Engineer: The target is a DUF4468 domain-containing protein from Flavobacteriaceae: MKTITFKLIYCAFFFLITLNISAQEEGYNEIYQLKKINNELKKYHDNNQGTKYFYELMSIKNDTLRVKKFSYPVPHSTKVWDELYVPMKEIEIKSIKYKKGILIKSKGKKKIIGDYTDKRPNAKKYYGFKIHPHASEEKDKEIMEMIKKLFQNHQ

The starting minibinder is: DEETFRIILEGLEVLKVEAANNNKLYDGFKALKRIFFKKYGGGETIIQDDESDEKTKKLAIKFVKKKIKKSKHKELLEKLLEILESI

Structure prediction before any mutation:
């Protein structure tokens, strides 16, 4: 009886350790996915008269992706023009397509995408947005596929 | 050109602050931002189907003209208006 009880406790302890390691690896993999996408997004920009626009996937918290659009250079040092809060499980992945940018829309065009730059209590919500990488169409579609995979993990 | 873009970004920042506490003024600011970013800002981010470009431009012009009257930044906003009307 003591030997059986010790084995059960030992197995439960190893099981708990394994679950914690797997949870850490999933979190690390998601951070890596965000970094990989963001590294591609910052390589390319609209060279329209020396002004650069950047999109960044800032974070994912509670299945909500935070997306920023900002511009460079000085004296307009990093100005945030859009800051979107995107409930990822509400996005219709099969409708993500390239249409002069990466078009991303909610399921059923529900107005659930928030804009944190609008602080009003009755601020409007939206059904869709675009990310503009400003690379080639071929490269933009590669970035789009990486973004699709990120959203698939949150369905 | 670079001067045009400077006027756009500085004008948008000024007008964002001046519209922050008024729902109708902030809608005018958003219309202005949409028009400028569609042409000069690497494309629209937020997708909306409920307004034509012509109506959005008219709203943006009305908004800028209203703000010129009371702004501390009249010269900047007048240059911004000239750019907006040329679109």
């Amino acid at each position: 009886m003591k030997t059986i009880t010790f084995k059960l406790i030992y197995c439960a302890f190893f099981f708990l350790i394994t679950l914690n390691i797997s949870a850490q690896e999933e979190g690390y993999n998601e951070i890596y996915q965000l970094k990989k996408i963001n590294n591609e997004l910052k390589k390319y920009h609209d060279n329209n008269q020396g002004t650069k626009y950047f999109y960044e996937l800032m974070s994912i918290k509670n299945d909500t992706l935070r997306v920023k659009k900002f511009s460079y250079p000085v004296p307009h040092s990093t100005k945030v023009w859009d800051e979107l809060y995107v409930p990822m499980k509400e996005i219709e992945i099969k409708s993500i397509k390239y249409k002069k940018g990466i078009l991303i829309k909610s399921k059923g065009k529900k107005k659930i995408i928030g804009d944190y730059t609008d602080k009003r209590p009755n601020a409007k919500k939206y059904y869709g947005f675009k990310i503009h990488p400003h690379a080639s169409e071929e490269k933009d579609k590669e970035i789009m596929e990486m973004i699709k995979k990120l959203f698939q993990n949150h369905q | 050109d670079e001067e045009t873009f400077r006027i756009i970004l500085e004008g948008l920042e000024v007008l964002k602050v001046e519209a922050a506490n008024n729902n109708k003024l902030y809608d005018g600011f958003k219309a202005l931002k949409r028009i400028f970013f569609k042409k000069y800002g690497g494309g629209e981010t937020i997708i909306q189907d409920d307004e034509s470009d012509e109506k959005t431009k008219k709203l943006a012009i009305k908004f800028v003209k209203k703000k010129i009257k009371k702004s501390k930044h009249k010269e900047l906003l007048e240059k911004l208006l000239e750019i907006l009307e040329s679109i």

Where do they meet?

Analyst: Binder helices 1 and 2 lie against target Y53, W81 and R120, while the following loop runs along the target strand from Y126 to K130. Every structure and outcome here is computed, with no experimental confirmation.

Engineer: Would K33Q and F37R in helix 2, with E44R and I46L in the loop, be a gain or a loss for binding?

Analyst: A predicted loss, so the start remains the running best. Q33 gives up lysine's contacts with target W81 and D82. R37 forms salt bridges to target D82 and D115 but leaves Y53 and K69. R44 loses a backbone hydrogen bond to target H132, and L46 no longer reaches D115.

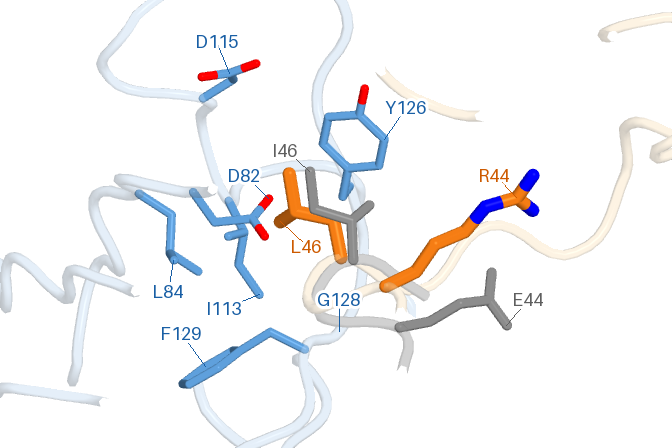
I46L and E44R near target D82, L84 and Y126, with old side chains gray, new ones orange and target residues blue. Only one of the repeated predictions is pictured each time, with dashes for its possible hydrogen bonds; some don't hold up in repeat predictions, and the text doesn't count them.

Engineer: Tell me whether D27N in helix 2 and T45I in the loop affect binding.

Analyst: They seem to: predicted binding weakens. Neutral N27 loses the salt bridge to target R120. I45 touches more neighbors but lacks the hydroxyl that bonded to target Y55 and D82, so both sites may prefer their original polar partners.

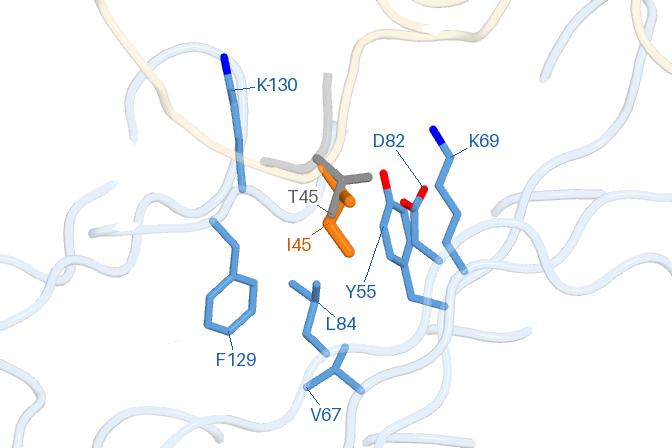
T45I among target Y55, D82 and L84.

Engineer: Where does the mutant with L12P in helix 1 and E44R stand relative to the running best?

Analyst: Far behind in predicted binding, with no reliable placement on the target. L12 rested against target W81, and proline may disrupt its helix, though E44R could contribute.

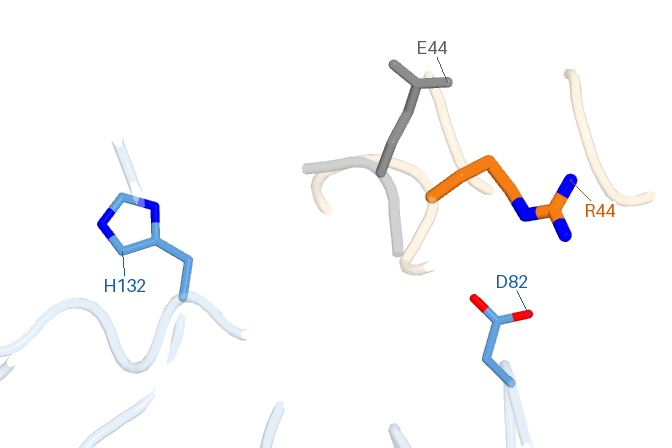
E44R with target D82 and H132.

Engineer: Describe how the loop mutant I46H, I47V binds compared with the running best.

Analyst: It is predicted to bind more tightly and becomes the running best. H46 keeps isoleucine's contact with target Y126 and adds hydrogen bonds to D82 and D115, plausibly suiting that acidic patch better. The smaller V47 loses target K130 but retains L103 and the backbone pairing with G128.

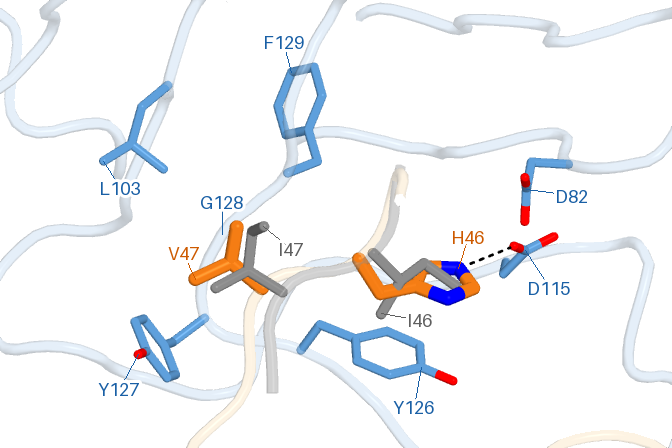
I47V and I46H with target D82, D115, L103 and Y126.

Engineer: Is N23Q in helix 2 with G42K in the loop worth pursuing?

Analyst: No, predicted binding is much worse. Q23 only grazes target R120, losing a backbone hydrogen bond, and binder D27 loses its salt bridge there. K42 leans on target Y53 and H134 but gives up glycine's backbone bond to H134.

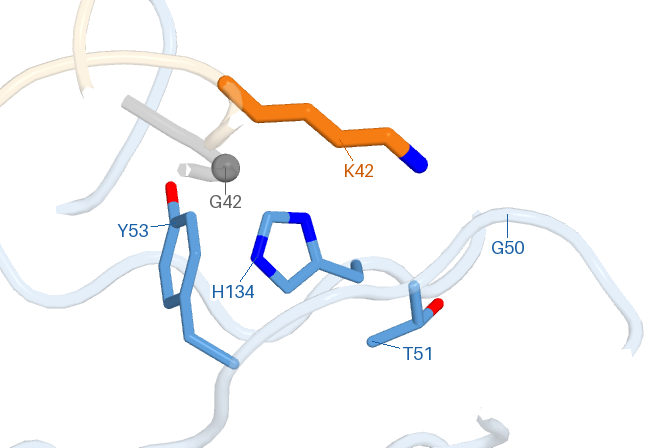
G42K beside target Y53 and H134.

Engineer: Would H46K with V47Y be a gain or a loss?

Analyst: A large predicted loss. K46 makes salt bridges to target D82 and D115, and Y47 adds backbone pairing with Y127. Yet binder G42 and E44 lose their bonds to target H134 and H132, and K30 its bond to Y126. The new side chains may pull the loop out of place.

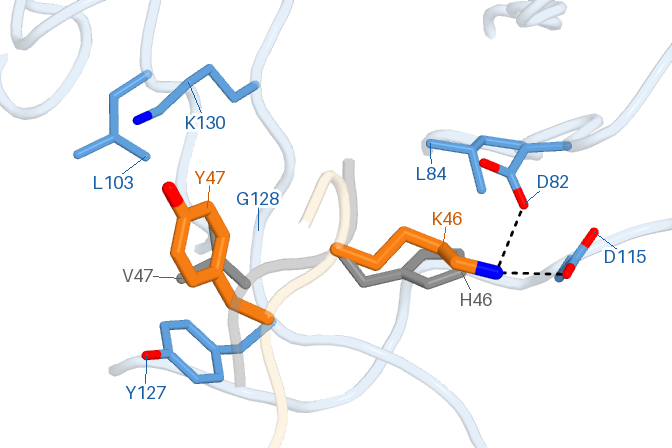
V47Y and H46K with target D82, D115, L103 and Y127.

Engineer: Tell me whether E44Q and Q48K, both in the loop, affect binding.

Analyst: Predicted binding weakens sharply. Q44 loses the backbone bond to target H132. Q48 bonded to target K124 and lay against Y126, whereas K48 does neither, perhaps repelled by that lysine.

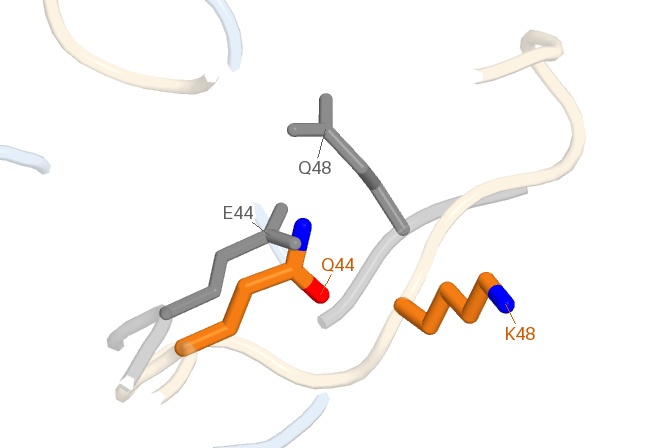
Q48K and E44Q, with the old binder laid onto the new pose and no target residue close enough to draw.

Engineer: Where does the helix 2 mutant Y26G, F37Y stand?

Analyst: Far behind, with no dependable predicted complex. Glycine removes the ring that met target D118 and R120 and the hydrogen bond to T117's backbone. Y37 adds a hydroxyl where phenylalanine sat among target Y53, K69 and W81. Either could matter.

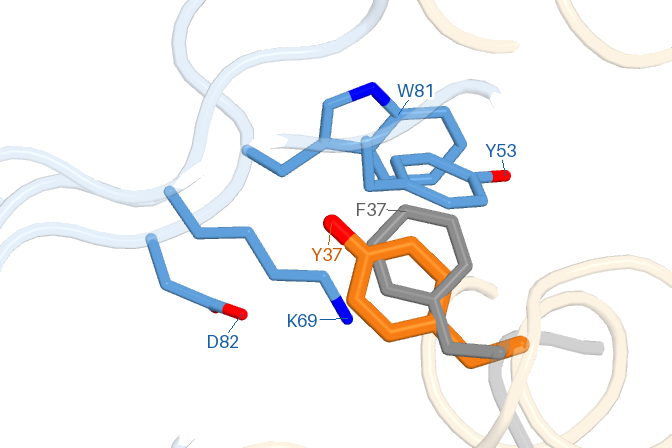
F37Y with target Y53, K69 and W81.

Engineer: Describe how the mutant with E2K in helix 1 and G42Q binds.

Analyst: Far more weakly, by prediction, and its position is uncertain. E2K reverses a charge that paired with target K52. G42Q may restrict the loop where its backbone bonded to target H134.

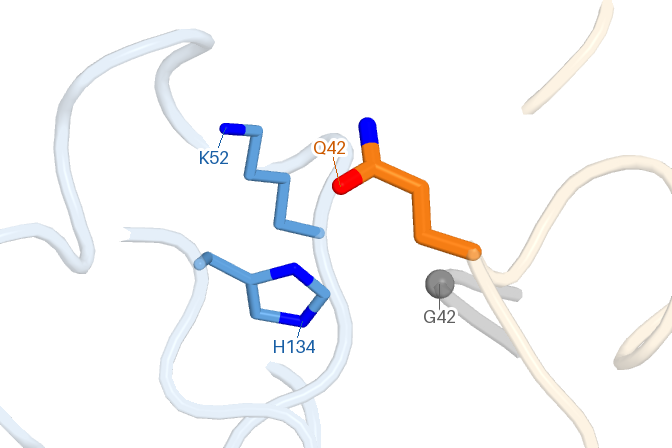
G42Q with target K52 and H134.

Engineer: Is K16H in helix 1, combined with Y26N, E44N and V47H, worth pursuing?

Analyst: No, predicted binding is far worse, without a trustworthy pose. K16 only brushed target T117, but the other replacements alter the ring beside target R120, the residue bonded to H132 and the nonpolar contact with L103. Their effects cannot be separated.

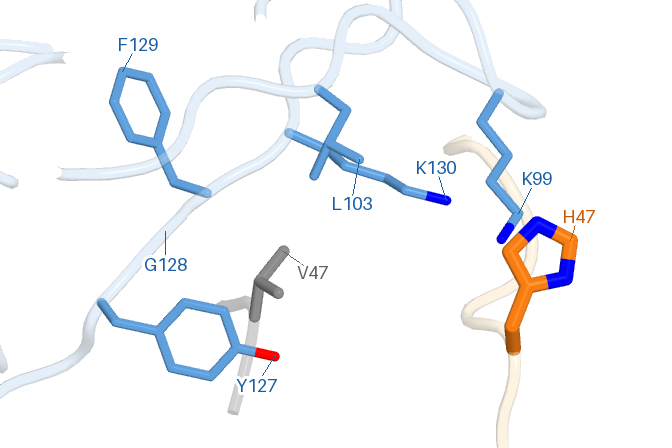
V47H near target L103, Y127 and F129, with the mutant laid onto the earlier design's pose.

Engineer: Would K16Q with K30L in helix 2 be a gain or a loss?

Analyst: A predicted gain, and both carry forward in the running best. Q16 gains a hydrogen bond to target K79. L30 surrenders a salt bridge to target D118 and a bond to Y126, which binder H46 now supplies. It also removes a positive charge beside target R120, possibly relieving repulsion.

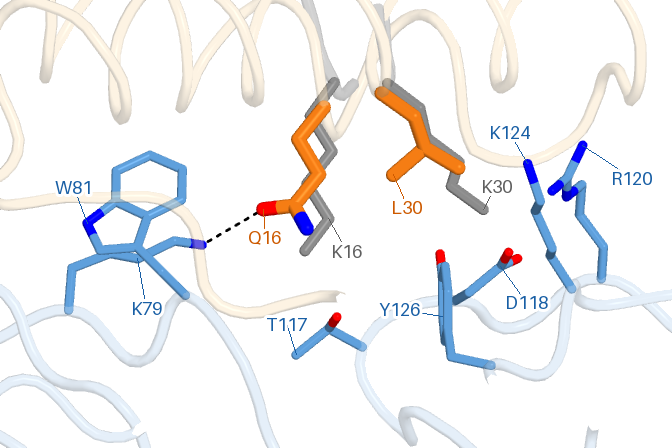
K30L and K16Q with target K79, D118, R120 and Y126.

Engineer: Tell me whether F5Y and L12F in helix 1 affect binding.

Analyst: They seem to: predicted binding weakens. Y5 goes from skimming target Y53 to nestling against it and bonding to S71, while F12 still meets W81. However, binder K33 loses its packing against target W81, and H46 its bond to Y126. The extra bulk may shift neighboring contacts.

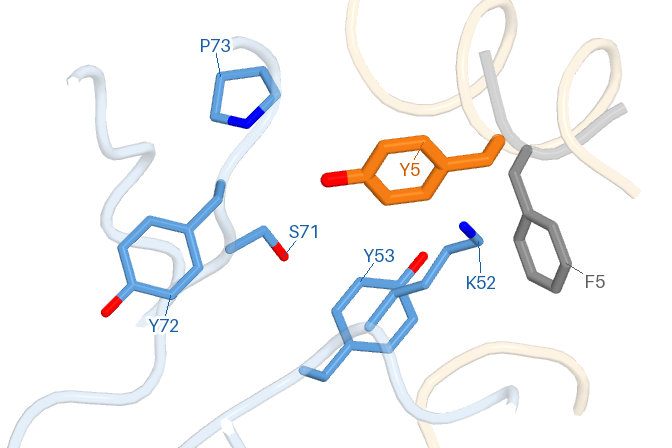
F5Y among target K52, Y53 and S71.

Engineer: Where does the helix 1 mutant L12A, E13D stand?

Analyst: Behind the running best in predicted binding. D13 forms a salt bridge with target K79, which glutamate hardly reached. A12 still touches target W81 but probably covers less of it, and binder T45 and H46 lose their bonds to target Y55 and Y126.

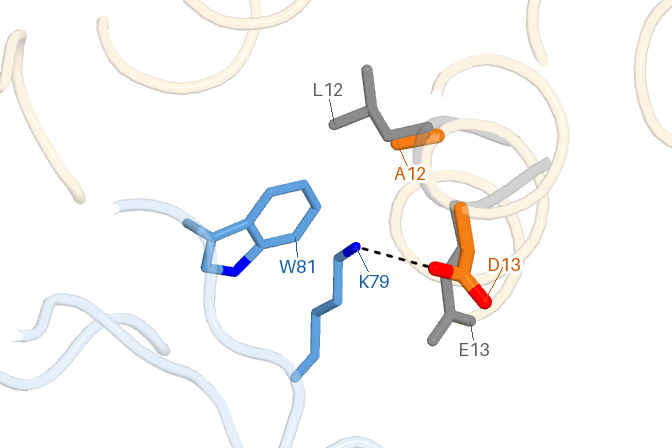
E13D and L12A beside target K79 and W81.

Engineer: Describe how the mutant with N23Q and G43M in the loop binds.

Analyst: It is expected to bind far more weakly. Q23 keeps its contacts with target R120 this time. M43 retains the backbone bond to target K69 and reaches K130 and H132. Binder H46 loses its bond to target Y126, but the contacts hardly explain so large a drop.

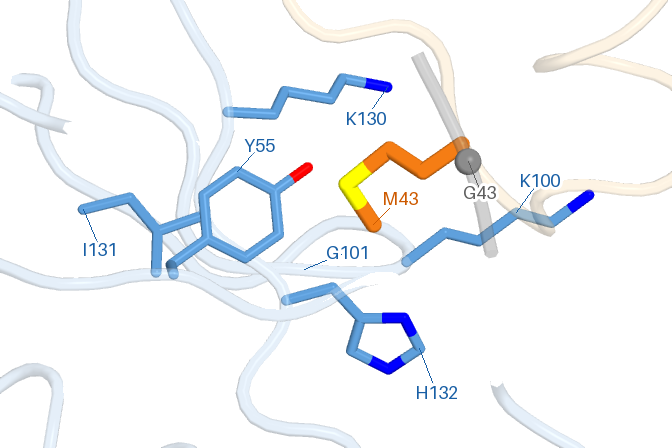
G43M near target K100, K130 and H132.

Engineer: Is E10Y in helix 1, with D27P, V47A and Q48M, worth pursuing?

Analyst: No, predicted binding is much worse, and the binder shifts. Y10, previously out of contact, just grazes target P73 and V74. P27 loses the salt bridge to target R120. A47 loses the pairing with target G128, while M48 moves from Y126 to L103, suggesting the loop has slipped along the strand.

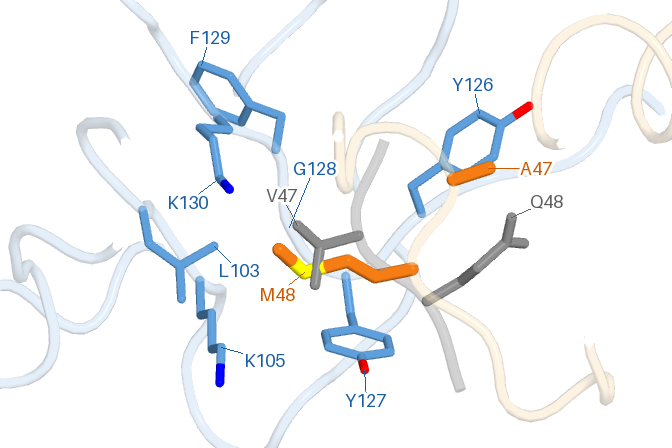
Q48M and V47A with target L103, Y126 and G128.

Engineer: Would E13D, with L32A in helix 2 and G41M and E44D in the loop, be a gain or a loss?

Analyst: A predicted gain, giving a new running best. D13 again pairs with target K79. M41 keeps the backbone bond to target K69 and covers Y53, which binder F37 leaves. D44 loses the bond to target H132, and position 32 has no lasting contact either way. No single replacement can take the credit.

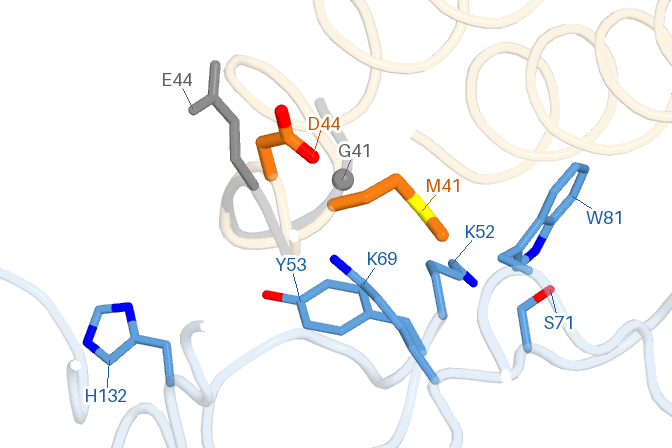
G41M and E44D with target Y53, K69 and H132.

Engineer: Which design is best overall?

Analyst: That last mutant, predicted to bind far better than the start, with a confidently modelled interface: DEETFRIILEGLDVLQVEAANNNKLYDGFLAAKRIFFKKYMGGDTHVQDDESDEKTKKLAIKFVKKKIKKSKHKELLEKLLEILESI

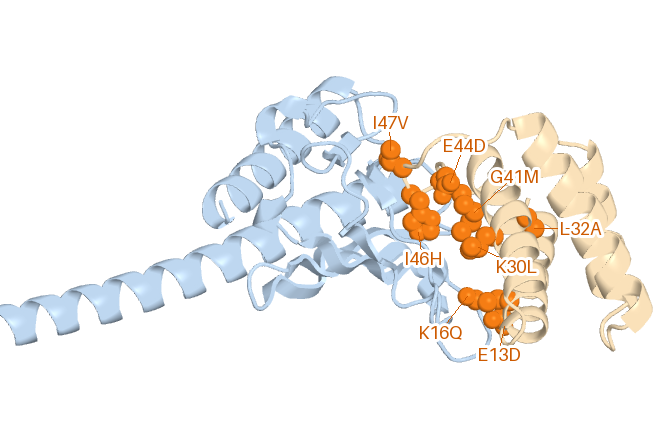
The final complex, with the target pale blue, the binder pale orange and side chains that differ from the start as orange spheres.

Engineer: What does this target want from a binder?

Analyst: The predictions favor a loop that pairs its backbone with the target strand. That means a small hydroxyl side chain at binder 45 and histidine at 46 for the acidic patch of target D82 and D115, a compact nonpolar residue at 47 against L103, and glutamine at 48 beside K124.

They also favor binder L9, L12, K33 and F37 around target W81, methionine at 41 over Y53, and N23, Y26 and D27 around R120. The basic target residues K52 and K79 suit acidic or neutral polar partners at binder 2, 13 and 16.

They disfavor helix prolines, replacing binder G42 or G43, and positive charge near target R120 or K124. Because the replacements come in groups, these preferences are inferences, and extra contacts alone do not ensure better predicted binding.